A binder for this site on a DUF3168 domain-containing protein, from an unclassified Caudoviricetes virus, faces a mixed chemical problem. Helical surface bearing alanines and amides lies beside charged loop residues and a proline-rich stretch, so nonpolar surface must be covered without leaving polar groups stranded away from water. The binder here is a nanobody. All structures and binding effects described are inferred by computation, not observed in experiments.

Target sequence: MTDVIIVIQNAMAADSGILGLMGGEDRIYPIQAPDAPDYPYVVLTRISGMEETDFEGDTGTEEARVQIDCYALGYADMVELKDAVRDFMVQRPPPGPPCVIDMARCINDRDLANPGTERAGPRIRRRLLEFSVWTRRR

Starting nanobody: QVQLVETGGGLVQAGGSLRLSCATSGFDIWYAIGGWYRQAPGKERELVASIDARGDTDYADSVKGRFTISRDNAKNTISLEMNSLKPDDTAVYYCNIRMSRLDGRDNWGQGTQVTVSS

Predicted structure:
Amino acid sequence: MTDVIIVIQNAMAADSGILGLMGGEDRIYPIQAPDAPDYPYVVLTRISGMEETDFEGDTGTEEARVQIDCYALGYADMVELKDAVRDFMVQRPPPGPPCVIDMARCINDRDLANPGTERAGPRIRRRLLEFSVWTRRR
Amino acid sequence: QVQLVETGGGLVQAGGSLRLSCATSGFDIWYAIGGWYRQAPGKERELVASIDARGDTDYADSVKGRFTISRDNAKNTISLEMNSLKPDDTAVYYCNIRMSRLDGRDNWGQGTQVTVSS
């Protein structure tokens, strides 16, 4: 089975629009960002995945649920990053090994508050995106 | 071992055309950002054109409409078609491949000379 997070991570790190929003740095982290990360950054999480079966058996197609969290120091910067990530996912990452992403549909887009984390400084802004992603094995 | 080889440079009269090619080996360019840079004598290296993995391109203002960058992932190549060449285009042209996930570093070719005579 091919892990869709690796495909998304690799393709996103080669997208000049997204990298430009991160100062040209690869700040795309599976599961968890490093301690004291530079802003803005993105976290990728695979929530679930299941191979689809039709009446003729395994189709080689998998639907995965992928969560992408966008973090920035300002709300406008967070929205700009989130819009770029959403556009990247909806237009499908460029095809490459190990799998082909046939379709991605945004199914959730919401703010997440971080109460109590900052009192006098700028608040960290977090936007959660959730996608249903269909992939084919190669 | 990563290697980049530029070809296609040379001497051409103003108004002419050249096609530069950058052949890569030792890695796949599927997840790379490719670019062409140039450096004229006494000047700093400047970006001419870039192309990301999705195929989105960017061009220096001085070359828009005259130069076209392209990529062929199956052949592991990045190409620059240069039309309507001007003497100001004279420079050493360098291929650049950025592959943050492979080794985290930019990779550069040796450069190829382009000379445009008036």

Numbering runs sequentially along each chain and follows no antibody scheme. In the nanobody's first binding loop, CDR1, Trp30 covers target Pro95, Gly96 and Pro97, Tyr31 lies against Asn10, Ala11 and Gly96, and Ile33 meets Ala14. In CDR2, Asp52, Ala53 and Arg54 engage target residues 14 to 16, while in CDR3, Ser100 and Arg101 converge on target Asp26. Each trial is compared with the baseline, the best design up to that point.

The first trial makes the changes Ala53Thr and Arg54Gln, which are predicted to impair binding severely. In the baseline, Ala53 rests against target Ala14, their backbones hydrogen-bonded, and Arg54 forms a salt bridge with target Asp15. The variant cannot be placed reliably, so its contacts are unknown. A branched threonine may crowd the close backbone approach, and glutamine lacks the charge for the bridge.

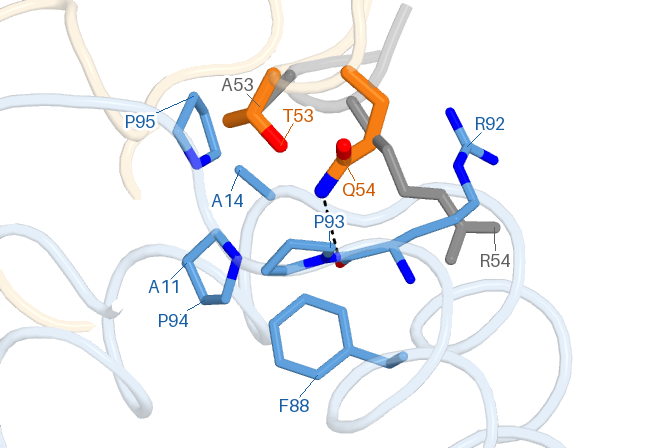
Arg54Gln and Ala53Thr near target Ala14, Phe88 and Pro94, with old side chains gray, new ones orange and target residues blue. Each close-up shows one of several predicted models, with close polar atoms joined by dashes; the text follows the consensus of the predictions, so the two can differ.

The second trial introduces Arg98Lys and Ser100Arg in CDR3, and predicted affinity is higher. Position 98 only grazes the target with either side chain. At position 100, serine's hydrogen bond to target Asp26 becomes a salt bridge, and the longer arginine also reaches target Gln9. Binder Arg101 gives up those same partners, along with a hydrogen bond to the backbone of target Ile28, so position 100 may simply be a better place from which to present the charge. Both changes are kept.

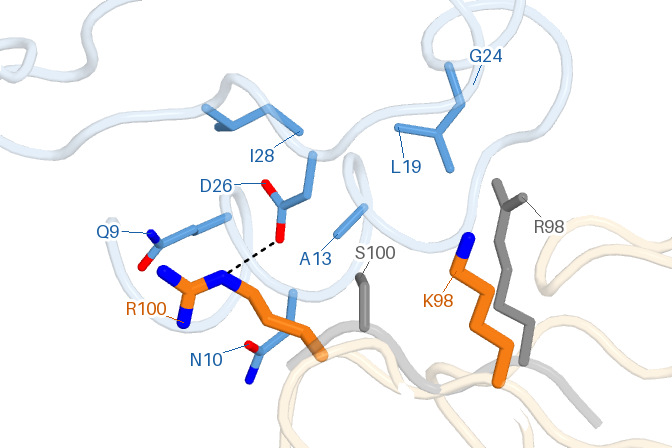
Ser100Arg and Arg98Lys with target Gln9, Gly24 and Asp26.

With Ala53Gly and Arg100Gln, the third trial, the modelled interaction gets much weaker. No dependable complex emerges. Glutamine cannot reproduce the ionic pairing with target Asp26, while glycine removes the methyl group beside target Ala14 and makes the loop more flexible. Either could contribute.

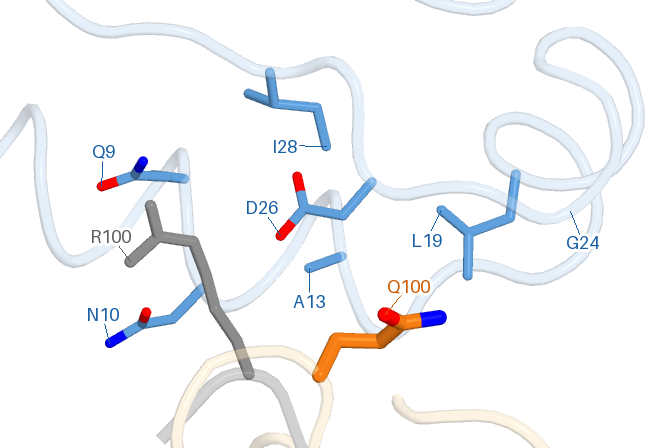
Arg100Gln among target Gln9, Ala13 and Asp26.

The fourth trial combines Tyr31Phe with Arg100His and is expected to hurt binding. Phenylalanine keeps the ring's contacts with target Asn10, Ala11 and Gly96 but loses the hydrogen bond to the Gly96 backbone. Histidine touches target Ala13, Leu19 and Asp26 without forming a salt bridge. Binder Arg101 resumes that bridge, apparently without making up the difference.

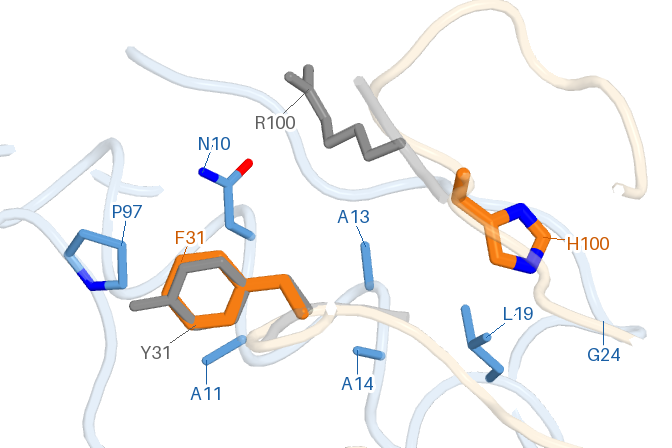
Tyr31Phe and Arg100His beside target Asn10, Ala11, Ala13 and Leu19.

In the fifth trial Tyr31Phe accompanies Arg54Ala, and the predicted effect is negative. Again the ring holds its place without bonding to target Gly96. Alanine at 54 forfeits the salt bridge to target Asp15 and only brushes Pro94. Both changes remove a polar interaction with little in return, and their costs cannot be separated.

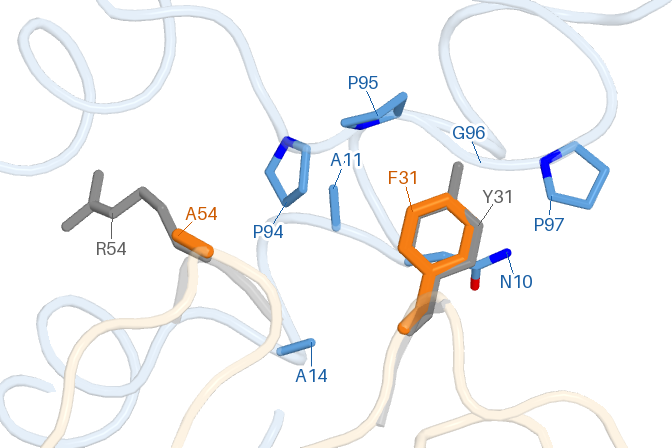
Tyr31Phe and Arg54Ala with target Asn10, Pro94 and Gly96.

The sixth trial, Tyr31Asn with Ile33Met and Arg100Ser, gives much lower predicted affinity. The nanobody has no well-defined placement. Asparagine probably cannot span target Asn10 and Gly96 as tyrosine does, methionine puts a more flexible chain at target Ala14, and serine gives up the charge facing target Asp26.

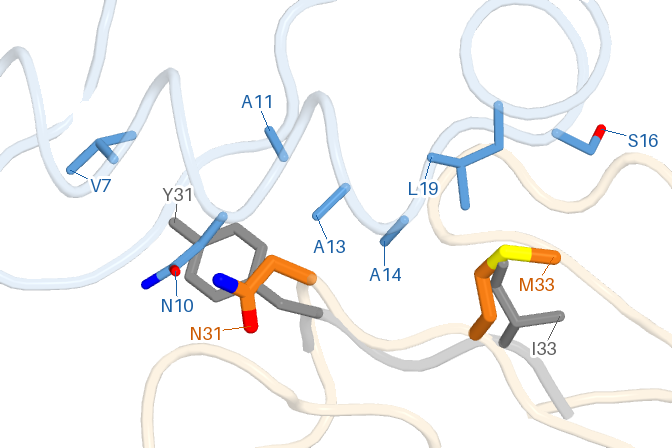
Tyr31Asn and Ile33Met near target Asn10, Ala11 and Ala14.

The seventh trial brings Arg54Phe and Asp58Tyr, together predicted to improve binding. Arginine's salt bridge with target Asp15 disappears, but the phenyl ring settles among target Ala11, Ala14, Asp15, Phe88, Arg92 and Pro95. An exposed ion pair competes with water and often yields little, so burying a ring between helix and loop plausibly repays the loss. Binder Tyr31 also gains contact with target Pro94, and binder Asp52 no longer presses against the like-charged Asp15. Position 58 makes no lasting contact in either form, which points to the ring at 54 without proving it responsible. Both changes enter the baseline.

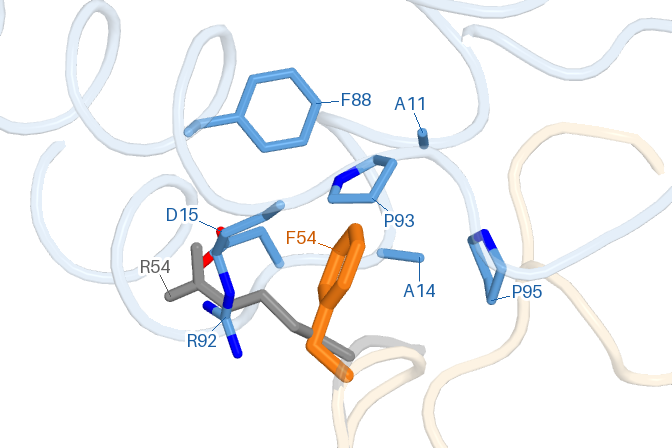
Arg54Phe among target Ala14, Asp15, Phe88, Arg92 and Pro95.

The eighth trial applies Phe54Tyr, Met99Glu and Arg105Glu, and the modelled interaction gets stronger. Tyrosine retains contact with target Asp15, Phe88, Arg92 and Pro95, relinquishes Ala11 and Ala14, and adds a hydrogen bond to the backbone of Pro93. Proline offers a carbonyl acceptor but no backbone donor, so a ring tipped with a hydroxyl suits this loop. Binder Ala53 now touches target Pro95, although binder Asp56 comes near the negative charge of Asp15. Positions 99 and 105 have no steady partner before or after, so contacts cannot explain any part they play. All three changes are carried forward.

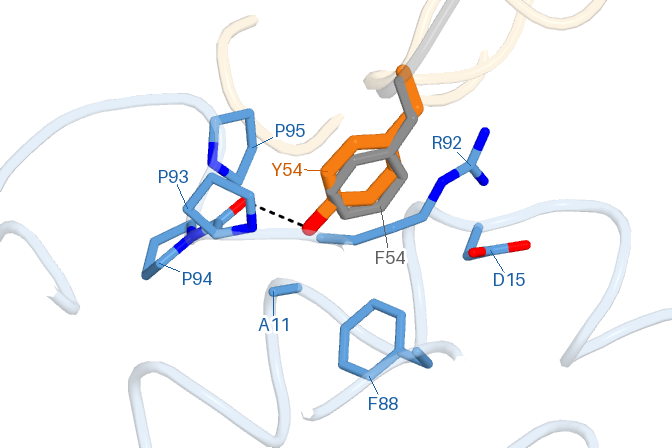
Phe54Tyr with target Asp15, Phe88, Arg92, Pro93 and Pro95.

For Trp30Leu, Asp52Val and Ala53Phe, the ninth trial, the predicted effect is strongly negative. The nanobody adopts a different pose, in which Leu30 and Phe53 meet target Pro97 and Val52 meets target Asn10. Gone are tryptophan's broad cover of the proline-rich loop, the hydrogen bonds from Asp52 to target Ser16, and the backbone bond to target Ala14. The original arrangement may have no room for a ring at 53.

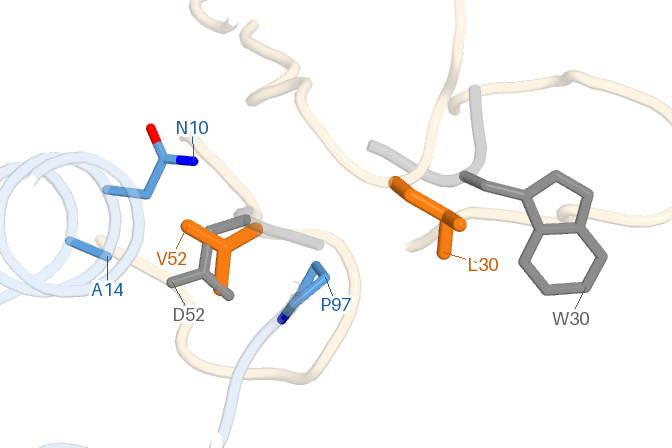
Asp52Val and Trp30Leu near target Asn10, Ala14 and Pro97, with the old binder laid onto the new pose.

The tenth trial pairs Ile33Val with Ala53Val and is expected to hurt binding greatly. In the baseline, Ile33 touches target Ala14 and Ser16, and Ala53 fits against Ala14 and Pro95. The variant yields no trustworthy structure of the complex. Shortening residue 33 may leave a gap, while valine at 53, like threonine earlier, branches right beside a hydrogen-bonded backbone.

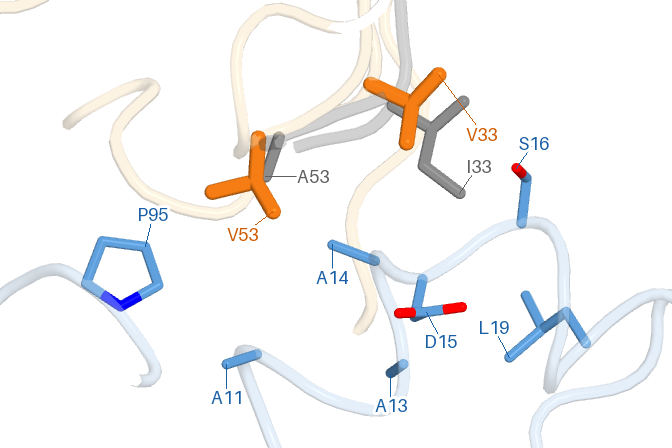
Ala53Val and Ile33Val beside target Ala14, Ser16 and Pro95.

With Tyr31Ile and Arg100Lys in the eleventh trial, predicted affinity is far lower. Baseline Tyr31 bonds to the backbones of target Gly96 and Pro97, which an isoleucine side chain cannot do. Arg100 lies along target Gln9, Asn10 and Ala13 on its way to Asp26, and lysine keeps its charge but not its flat guanidinium group. With the variant's position unresolved and two changes made together, whether lysine alone would serve remains open.

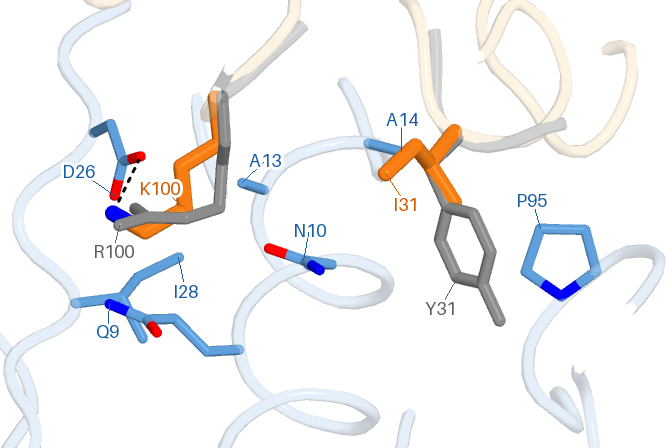
Tyr31Ile and Arg100Lys with target Gln9, Asn10, Asp26 and Pro95.

The twelfth trial, comprising Ala32Val, Ile33Leu and Tyr54Phe, is predicted to impair binding. Phenylalanine regains target Ala11 and Ala14 but loses the bond to Pro93, and binder Ala53 parts from target Pro95. Leu33 keeps target Ala14 but not Ser16, and residue 32 loses its faint contact with Ala14. This agrees with the eighth trial in suggesting a useful hydroxyl at 54, though neither isolates it.

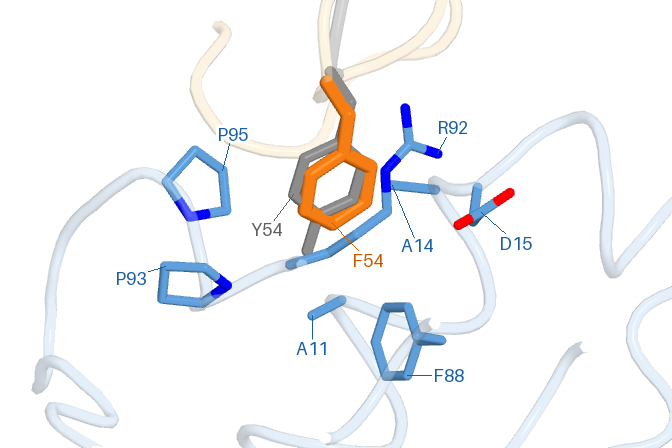
Tyr54Phe among target Ala11, Ala14, Phe88 and Pro93.

The thirteenth trial restores two starting residues through Tyr54Arg and Arg100Ser, and the modelled interaction gets far weaker. Arg54 pairs with target Asp15, touches Phe88 and bonds to the backbones of Phe88 and Arg92, whereas Ser100 scarcely reaches target Ala13 and Asp26. Binder Tyr31 and Ala53 both lose target Pro95, and Ile33 loses target Ser16. New polar bonds at one position seem unable to offset a looser fit across the interface.

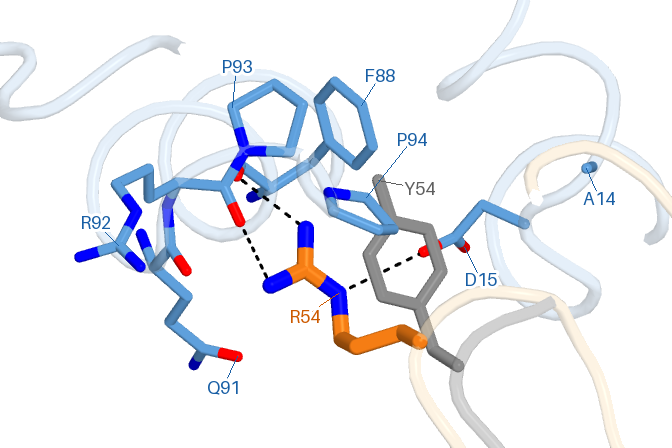
Tyr54Arg near target Asp15, Phe88 and Arg92.

Tyr31Phe and Arg100Asn make up the fourteenth trial, whose predicted effect is large and negative. Phe31 stays against target Asn10, Ala11 and Pro95 but has no bonds to Gly96 or Pro97. Asn100 hydrogen-bonds to target Asn10 and touches Ala13, yet does not engage Asp26. Staying in contact is probably a poor substitute for these specific pairings.

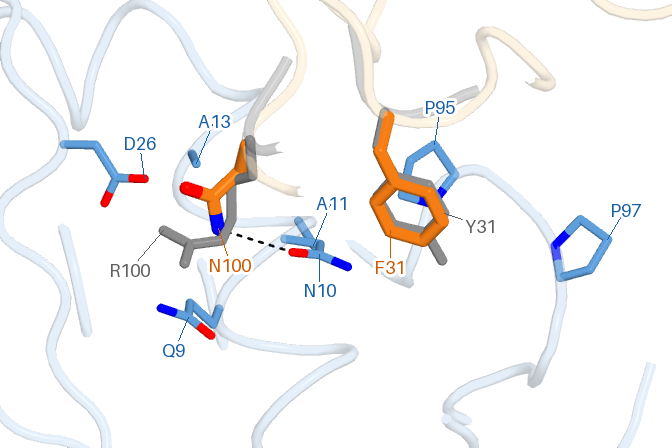
Tyr31Phe and Arg100Asn with target Asn10, Ala13, Asp26 and Pro97.

The fifteenth trial alters CDR2 with Asp52Val, Tyr54Leu and Asp56Trp, which are expected to hurt binding badly. No reliable binding geometry is found. The new side chains cannot preserve the bonds from Asp52 to target Ser16 and from Tyr54 to target Pro93, or the baseline's salt bridge between Asp56 and target Arg92. Added hydrophobicity alone appears insufficient here.

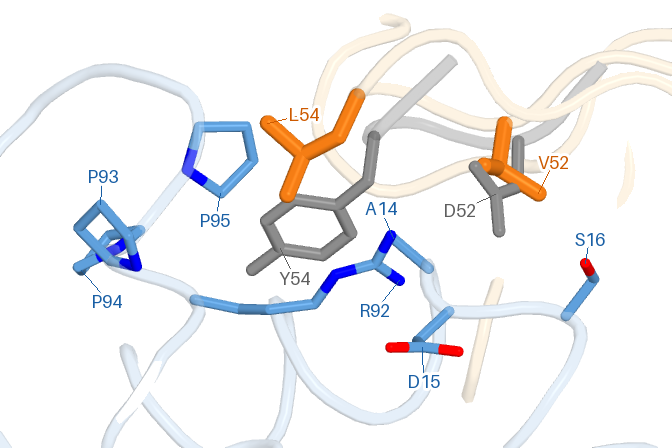
Tyr54Leu and Asp52Val near target Asp15, Ser16 and Pro93, with the variant laid onto the earlier design's pose.

In the sixteenth trial, Trp30Gly, Asp52Trp and Arg100Ile leave predicted affinity much lower. The variant's placement is uncertain, but each loop has something to lose. Glycine strips the indole from target Pro95 to Pro97, tryptophan puts bulk where aspartate bonds to target Ser16, and isoleucine offers no charge to target Asp26.

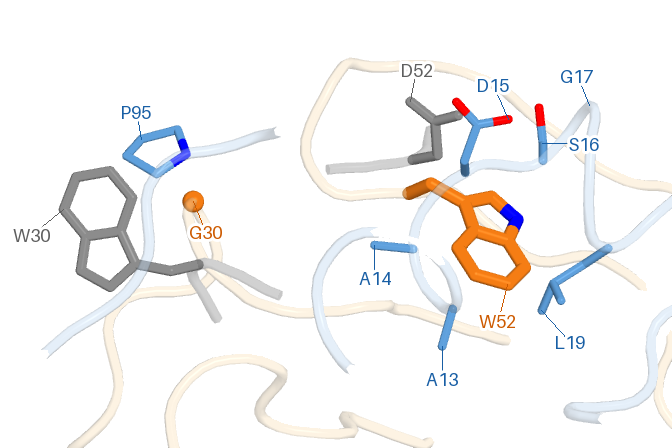
Asp52Trp and Trp30Gly beside target Asp15, Ser16 and Pro95.

The seventeenth trial, Tyr31Ser with Tyr54Asn, is predicted to impair binding sharply. It too produces no convincing complex. Both replacements can form hydrogen bonds, but they are probably too short to reach the target backbone at Pro93, Gly96 and Pro97 while filling the space occupied by the rings.

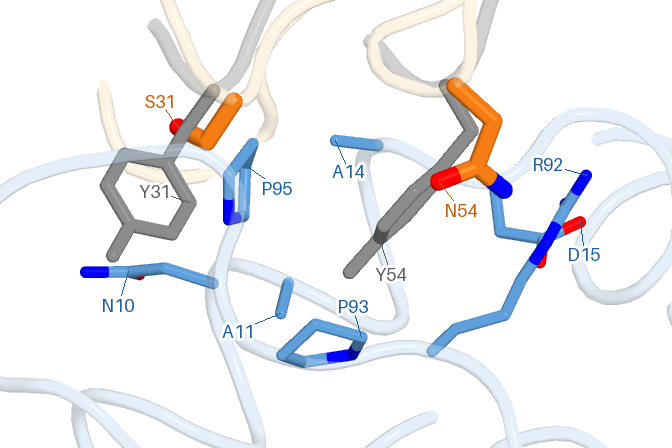
Tyr31Ser and Tyr54Asn near target Asn10, Pro93 and Pro95, with the variant superposed on the earlier design's pose.

The eighteenth trial joins Asp56Lys to Arg100Gly, and the modelled interaction gets weaker. Lys56 escapes the repulsion from target Asp15 but loses the bridge to Arg92, merely skimming Ser16 and Gly17. Gly100 retains only traces of arginine's contacts and no bridge to target Asp26. Elsewhere, binder Tyr54 gains target Ala14 and Ile33 loses Ser16. The missing ion pairs plausibly account for the decline, though the contacts do not establish why it is milder than with several other replacements of Arg100.

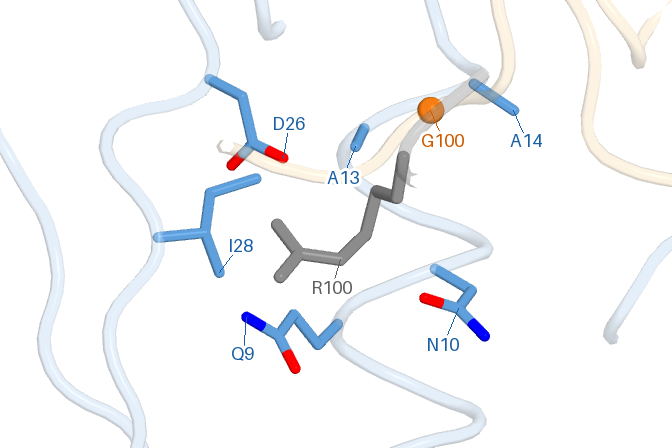
Arg100Gly with target Gln9, Ala13 and Asp26.

The best design overall is the product of the eighth trial, carrying Arg54Tyr, Asp58Tyr, Arg98Lys, Met99Glu, Ser100Arg and Arg105Glu relative to the start. Its predicted affinity is much higher than that of the starting nanobody, and its interface is modelled with confidence.

Final nanobody: QVQLVETGGGLVQAGGSLRLSCATSGFDIWYAIGGWYRQAPGKERELVASIDAYGDTYYADSVKGRFTISRDNAKNTISLEMNSLKPDDTAVYYCNIKERRLDGEDNWGQGTQVTVSS

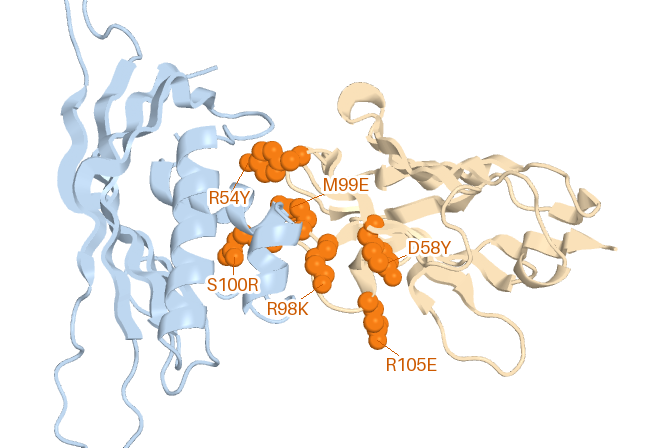
The whole final complex, with the target pale blue, the binder pale orange and side chains that differ from the start as orange spheres.

The predictions favor a binder that surrounds the target's proline-rich loop with aromatic rings: tryptophan at 30 for broad cover, and tyrosines at 31 and 54 that both fill space and bond to the loop's backbone. They favor arginine at 100, running along the target helix to pair with Asp26. Around target Ala14 and Ser16, the preferred fit uses isoleucine at 33, a small hydrogen-bond acceptor such as aspartate at 52, and alanine at 53, with aspartate at 56 facing target Arg92. The changes at 58, 98, 99 and 105 have little or no direct role in the modelled contacts.

The predictions disfavor branching, bulk or glycine at 53, nonpolar residues at 52, loss of the rings or their hydroxyls, and short or neutral side chains at 100. Because every trial combines changes, these preferences are inferences, best supported where they recur, at binder positions 31, 53, 54 and 100.